# Editing a minibinder against a PadR family regulator

The target was the PadR family transcriptional regulator from Micrococcus terreus. Every structure and outcome described here was computed, and none was measured in an experiment.

Target sequence: MGSAAGQQWPAAWSRTALPTAILAVLRGGPRHGYRLATELEGRGFGRPRGGSLYPLLGRLEEDGLIASTWEPGQTGPGRRTYRLTAQGTAQLAQERAQWAALVTALTADAATEHDDGPVTTGAQGEGP

Starting design: GPLSERARRLFEEYRRLFEYLSRHGKASPEVRAIYQMLADAYEEEKNGDVLELIEELKEALRRQ

Here is the predicted structure of the unmutated complex.
């Protein structure tokens, strides 16, 4: 049985795809961290543990795929808002194509093969 | 739905703590990030998320 209400992918898949999912959320516009985490959860990735999301965002920013800006807030000193960079937008397009190709490869059946070729009614059916 | 009394009291406690730490240069980048998520969850009245983020904030505070 999968996660409740389809809220969760297998853990290994989620870890591997989470960076792509972050870029995908940000393609819809800038997000501060809570909204980003909420949207990831709504996409079935679960809520990343507190120590997982922030280091990942840091790596994506260090790699030039996202950028953040500081915005004045109503509580505390403000909030950090994340957005795709031009490099991040290009990377997302490439990753989406790669994920789509992977799904195609996983869901395409191999051709059916038999040691002696196609089944013939005479050989199998010896019936008459 | 509306925040529970417990969530409200806990948020107020950690807001004051964060403001103190921030004014004195003692809030790490991780603590600041988690607090921002907590404050946003509080404004959206997401009771379960507020409680969860408070626990994350406590853990981050212990690490700094």
């Amino acid at each position: 049985m999968g996660s409740a209400a389809g809220q969760q992918w297998p853990a290994a898949w989620s870890r591997t795809a989470l960076p792509t999912a972050i870029l995908a959320v940000l393609r819809g516009g800038p997000r501060h961290g809570y909204r980003l985490a909420t949207e990831l959860e709504g996409r079935g990735f679960g809520r990343p543990r507190g120590g997982s999301l922030y280091p990942l965002l840091g790596r994506l920013e260090e790699d030039g795929l996202i950028a953040s800006t500081w915005e004045p807030g109503q509580t505390g000193p403000g909030r950090r808002t994340y957005r795709l960079t031009a490099q991040g937008t290009a990377q997302l397009a490439q990753e989406r194509a790669q994920w789509a190709a992977l799904v195609t490869a996983l869901t395409a059946d191999a051709a059916t093969e038999h040691d002696d070729g196609p089944v013939t009614t005479g050989a199998q059916g010896e019936g008459p | 739905g509306p925040l529970s009394e417990r969530a409200r009291r806990l948020f107020e406690e950690y807001r004051r703590l964060f403001e103190y730490l921030s004014r004195h240069g003692k809030a790490s980048p991780e603590v600041r990030a988690i607090y921002q998520m907590l404050a946003d969850a509080y404004e959206e009245e997401k009771n379960g998320d507020v409680l969860e983020l408070i626990e994350e904030l406590k853990e981050a505070l212990r690490r700094q």

The starting design, a helical minibinder of 64 residues, could not be placed reliably on the target. It served as the current lead until a variant scored above it. Each variant was built on the current lead, and all edited positions belong to the binder.

## 1. K46->N and E56->R

The first variant combined K46->N in a loop with E56->R in helix 3, and it scored below the starting design. One edit removed a positive charge and the other reversed a negative one. Neither design had a dependable placement, so contacts could not explain the drop.

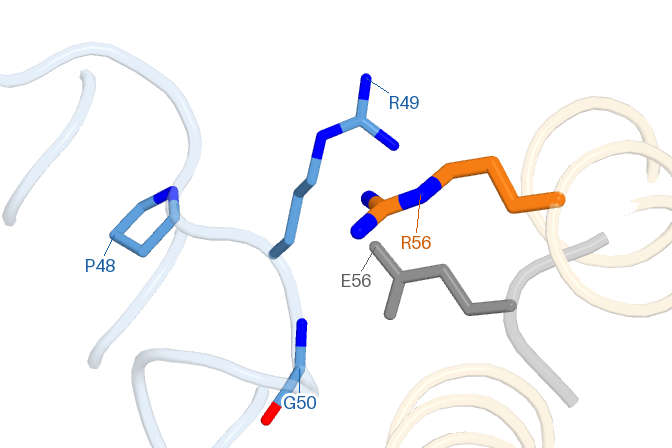
E56->R near target P48, R49 and G50, with the old side chain gray, the new one orange and target residues blue, as in all close-ups. Only one of the repeated predictions is pictured each time, with dashes for its possible hydrogen bonds; a bond that most other predictions lack is treated as absent in the text.

## 2. E56->T

With E56->T alone, predicted affinity was lower than for the starting design. The binder still had no settled position. Threonine removes the charge and suits a helix less well than glutamate, and either effect may have contributed.

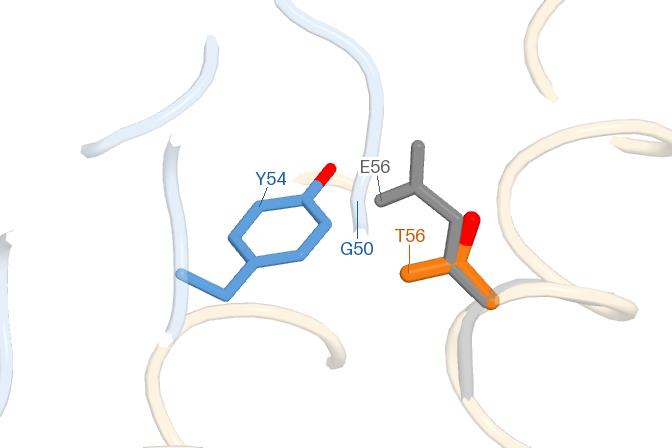
E56->T with target G50 and Y54, the old binder laid onto the new pose.

## 3. D49->T

The helix 3 edit D49->T came out behind in the prediction. It exchanged a carboxylate for a neutral, branched side chain, but the binding mode stayed too uncertain to link the loss to any target residue.

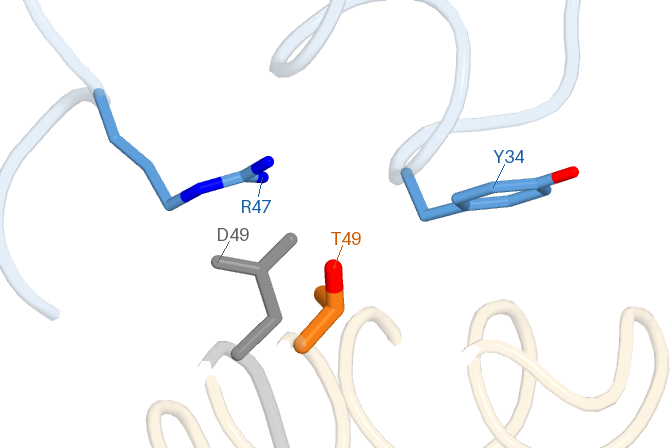
D49->T beside target Y34 and R47.

## 4. I34->R

I34->R, in helix 2, scored below the current lead. A long, charged side chain may have fitted poorly where a hydrophobic one had been, though there was no trustworthy interface on which to check this.

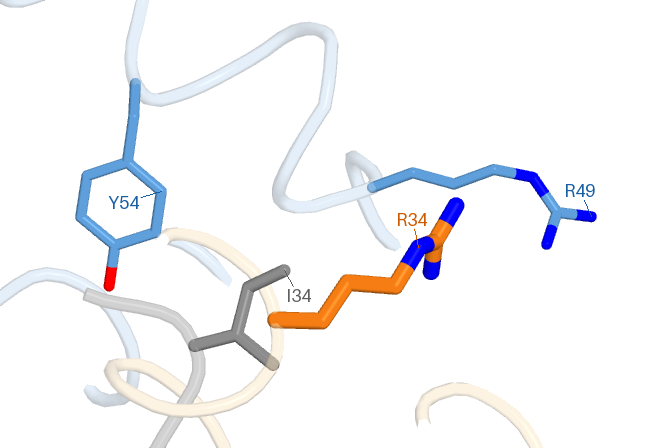
I34->R with target R49 and Y54.

## 5. R32->K and E52->G

Pairing R32->K in helix 2 with E52->G in helix 3 left predicted affinity about the same. The first edit preserved a positive charge and the second removed an acidic side chain. Placement remained unresolved, and the starting design stayed the current lead.

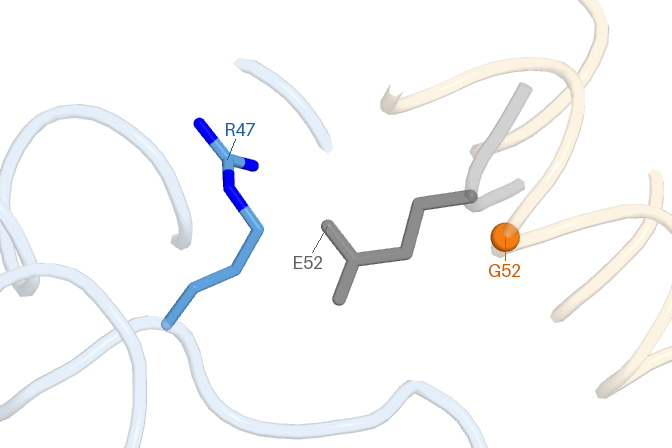
E52->G near target R47.

## 6. D40->A

D40->A, in helix 2, came out ahead in the prediction and was carried forward. The binder now had a well-defined pose, with A40 resting against target Y34. Binder M37, A41, E44 and L53 gathered around the same tyrosine. A small methyl group probably suited the aromatic ring better than a carboxylate, which is costly to remove from water. Alanine may also have steadied the helix.

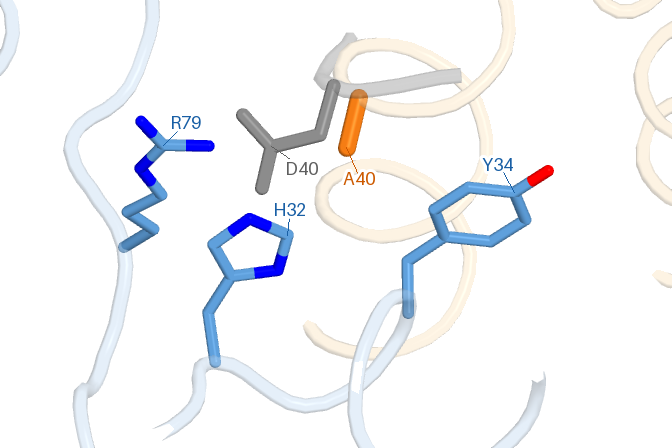
D40->A among target H32, Y34 and R79.

## 7. M37->F and A41->Q

The helix 2 edits M37->F and A41->Q together scored far below the new current lead. Binder M37 had lain against target Y34 and Y54, and A41 against target Y34, whereas the variant could not be placed reliably. The bulkier side chains may have crowded this patch, but their separate effects were unknown.

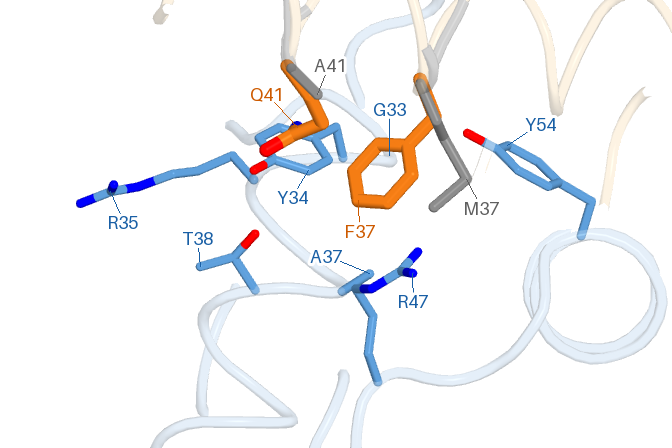
M37->F and A41->Q laid onto the earlier design's pose, with target residues including Y34, R47 and Y54.

## 8. E44->V

Predicted affinity was much lower with E44->V in helix 2. The glutamate had leaned on target Y34, and with valine the defined pose disappeared. Although more hydrophobic, valine is shorter and branches close to the backbone, so it may have been unable to reproduce that contact.

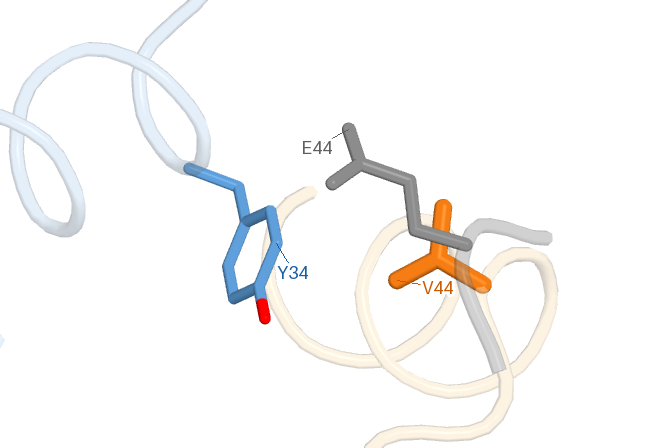
E44->V next to target Y34.

## 9. L53->H

L53->H, in helix 3, came out far behind in the prediction. The binder's leucine had nestled against target Y34 and R47, while the histidine variant had no dependable placement. An aliphatic side chain probably matched the tyrosine ring and the arginine's hydrocarbon stem better than a polar imidazole did.

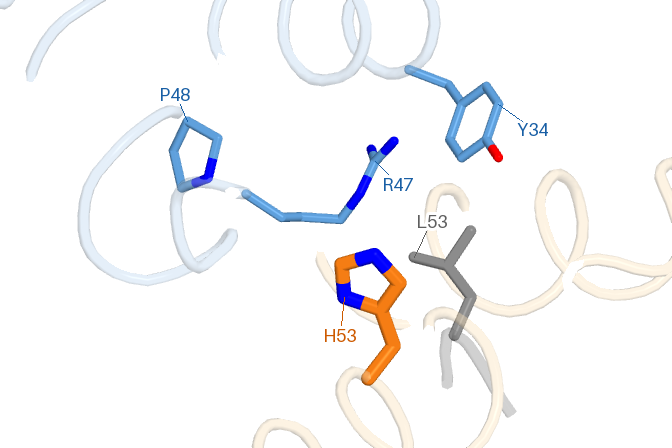
Binder L53->H with target Y34, R47 and P48.

## 10. E30->L and E43->Y

A variant carrying E30->L and E43->Y, at opposite ends of helix 2, scored far below the current lead. Binder E30 had sat against target G51, and binder E43 had only grazed target R79. The pose became uncertain after the edits. Those modest contacts did not readily explain so large a loss, and neither edit was tested alone.

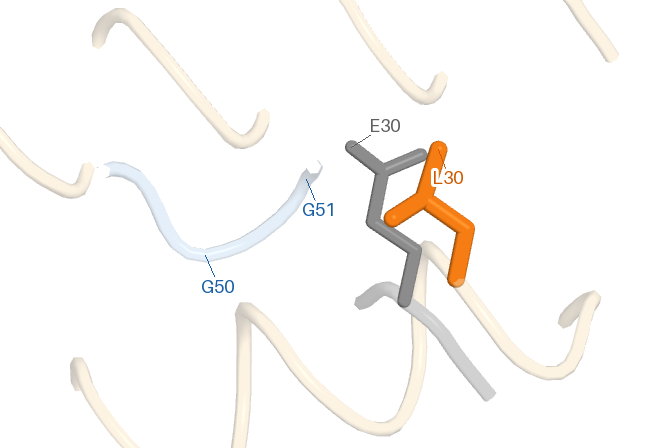
E30->L near target G50 and G51.

## 11. Q36->E and N47->D

With Q36->E in helix 2 and N47->D in helix 3, predicted affinity was higher, and both edits entered the current lead. Binder position 36 lay against target W70 before and after, while position 47 made no lasting target contact in either form. Elsewhere, binder A39 gained a contact with target P77. The added negative charge may have complemented this arginine-rich site, but neither edit could be credited individually.

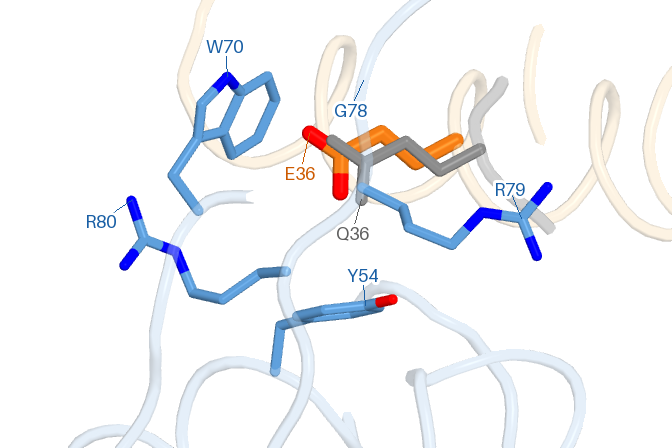
Q36->E with target Y54, W70, G78, R79 and R80.

## 12. M37->V

M37->V came out far behind in the prediction. Methionine had reached from helix 2 to both target Y34 and Y54, and with valine the binder lost its settled position. A long, flexible side chain seemed to suit this spot. That reading also fitted variant 7, although its phenylalanine had arrived with another edit.

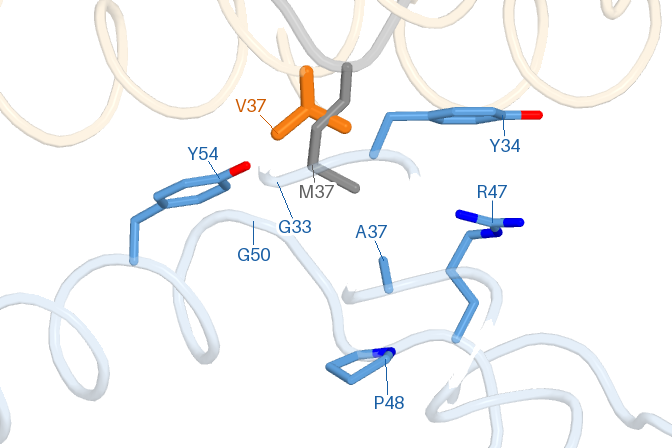
M37->V among target residues including G33, Y34 and Y54.

## 13. A39->V

A39->V, in helix 2, scored about level with the current lead and was not kept. Alanine had touched target P77, whereas valine made no persistent target contact. The proline contact therefore appeared to contribute little.

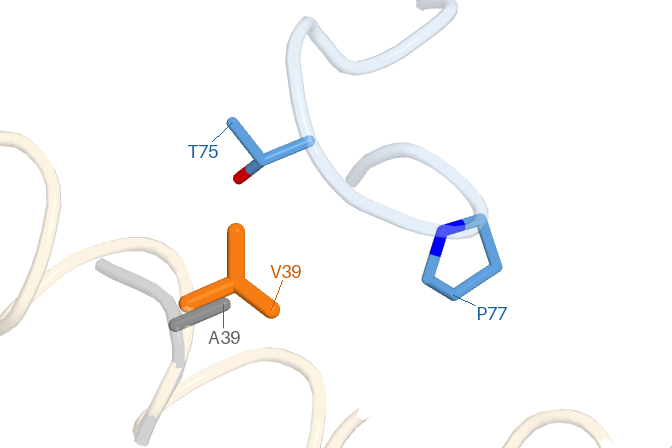
A39->V near target T75 and P77.

## 14. A33->F

Predicted affinity was much higher with A33->F in helix 2, and this variant became the current lead. Alanine had reached only target Y54. Phenylalanine kept that contact and extended to target G33, G50, L53, L57 and Y82. The ring probably filled a hydrophobic pocket lined by leucines and tyrosines, with the glycines leaving room for a close approach.

The surrounding interface shifted too. Binder P29 and E30 came against target Y54 while binder M37 left it, and binder E36 moved its packing from target W70 to R79.

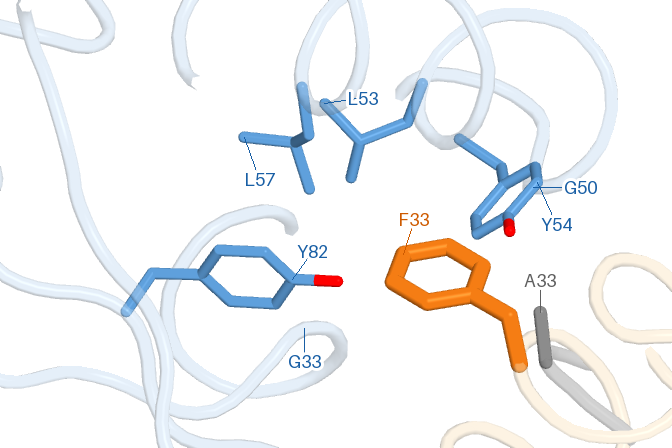
A33->F with target G33, G50, L53, Y54, L57 and Y82.

## 15. A39->F

A39->F left predicted affinity essentially unchanged, so alanine stayed. The ring retained the contact with target P77 and added target G76, while binder P29 lost its contact with target Y54. As with valine, extra hydrophobic bulk beside this target loop seemed to offer little.

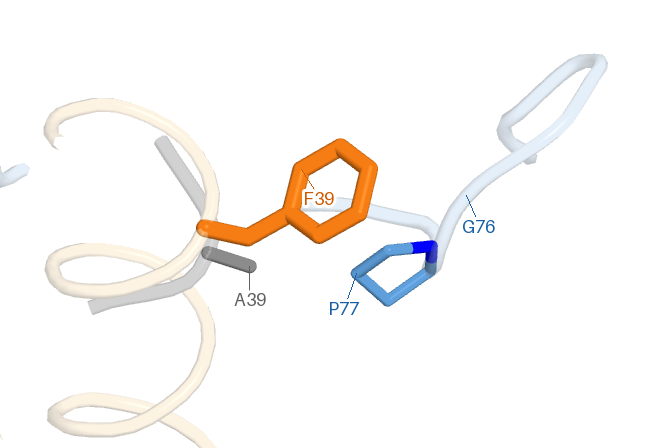
A39->F beside target G76 and P77.

## 16. E56->Q

The helix 3 edit E56->Q came out roughly even in the prediction and was not adopted. Glutamine gave up the salt bridge to target R47, but still lay against target R49 and hydrogen-bonded to the backbone of target G50. Binder E52 switched its salt bridge from target R47 to R49, and binder L53 lost contact with target R47. In this setting, length and hydrogen bonding at position 56 may have mattered more than negative charge.

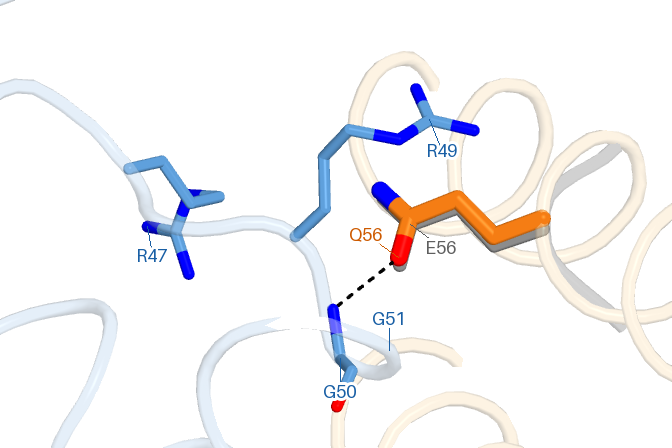
E56->Q with target R47, R49, G50 and G51.

## 17. L53->Q and R63->A

Together, L53->Q and R63->A in helix 3 scored below the current lead. Glutamine held neither of the leucine's contacts with target Y34 and R47, and alanine lost the arginine's glancing touch on target G51. The salt bridges from binder E52 and E56 to target R47 also went, as did the contact of binder P29 with target Y54. Lost packing at position 53 was a plausible cause, given variant 9, but the edits were not separated.

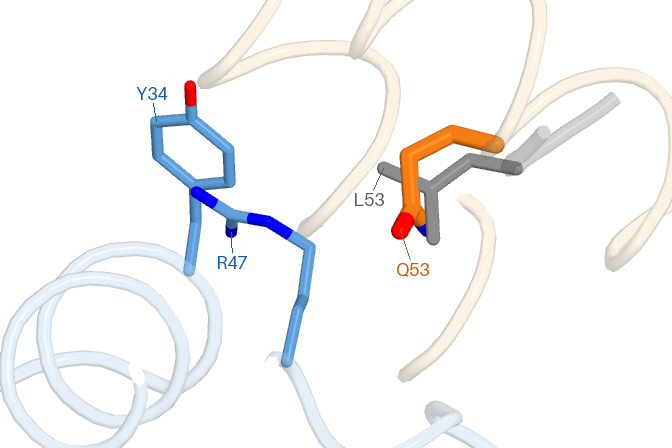
Binder L53->Q near target Y34 and R47.

## 18. L53->Y and R63->S

With L53->Y and R63->S, predicted affinity was lower, and the current lead stood. The new tyrosine rested against target Y34 and hydrogen-bonded to target R47, but binder E56 lost its salt bridge to that arginine. Serine made no lasting target contact. Since variant 16 had tolerated losing the same bridge, a poorer fit of the larger ring may have mattered more, though a cost from R63->S could not be excluded.

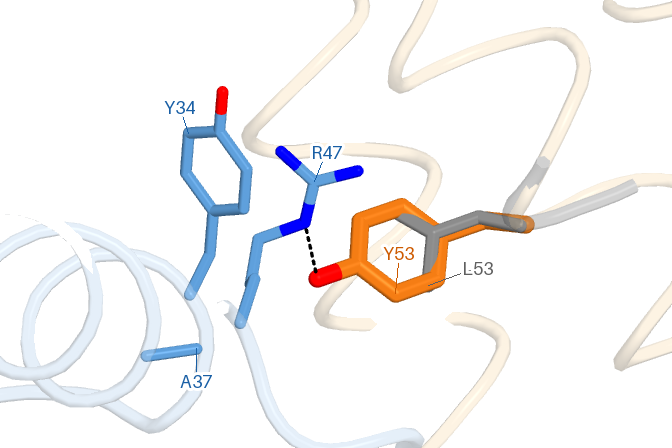
Binder L53->Y with target Y34, A37 and R47.

## The final design

The best design overall was variant 14, which carried A33->F, Q36->E, D40->A and N47->D. It scored far above the starting design and had a confidently modelled interface.

Final sequence: GPLSERARRLFEEYRRLFEYLSRHGKASPEVRFIYEMLAAAYEEEKDGDVLELIEELKEALRRQ

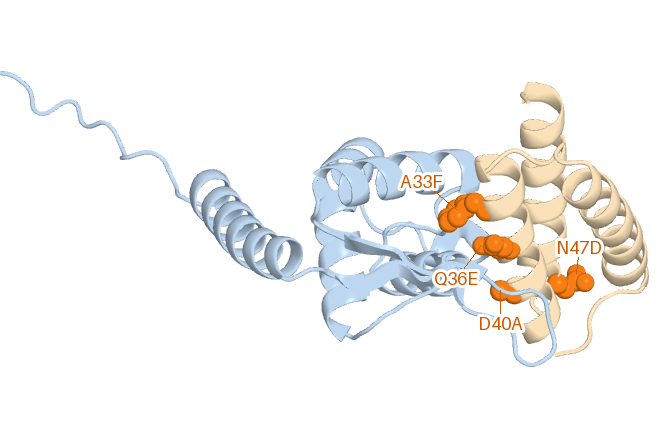
The whole final complex, with the target pale blue, the binder pale orange and side chains that differ from the start shown as orange spheres.

## What this target wants from a binder

The predictions favored close packing around target Y34 and Y54, supplied mainly by binder helix 2. Phenylalanine at binder position 33 gave the largest gain, reaching target Y54 and the neighboring leucines. Around target Y34, the preferred binder side chains were a small alanine at 40, a flexible methionine at 37, glutamate over valine at 44 and an aliphatic leucine at 53, with A41 also touching the ring.

The favored design met the target's arginines with acidic residues. Binder D49, E52 and E56 formed salt bridges with target R47, binder E59 with target R49, and binder E43 with target R79. Binder D49 also hydrogen-bonded to target Y34, and binder E36 to the backbone of target R80. Not every bridge appeared necessary, since glutamine was tolerated at 56.

The predictions argued against aspartate at binder position 40, valine at 37 or 44, and histidine at 53. Glutamine and tyrosine at 53 also fell behind, though only in paired edits. Threonine at 49 or 56 and arginine at 34 were disfavored in the starting design, before any pose was established. Added hydrophobic bulk raised predicted affinity at 33, where a pocket seemed to receive it, and brought no clear benefit at 39.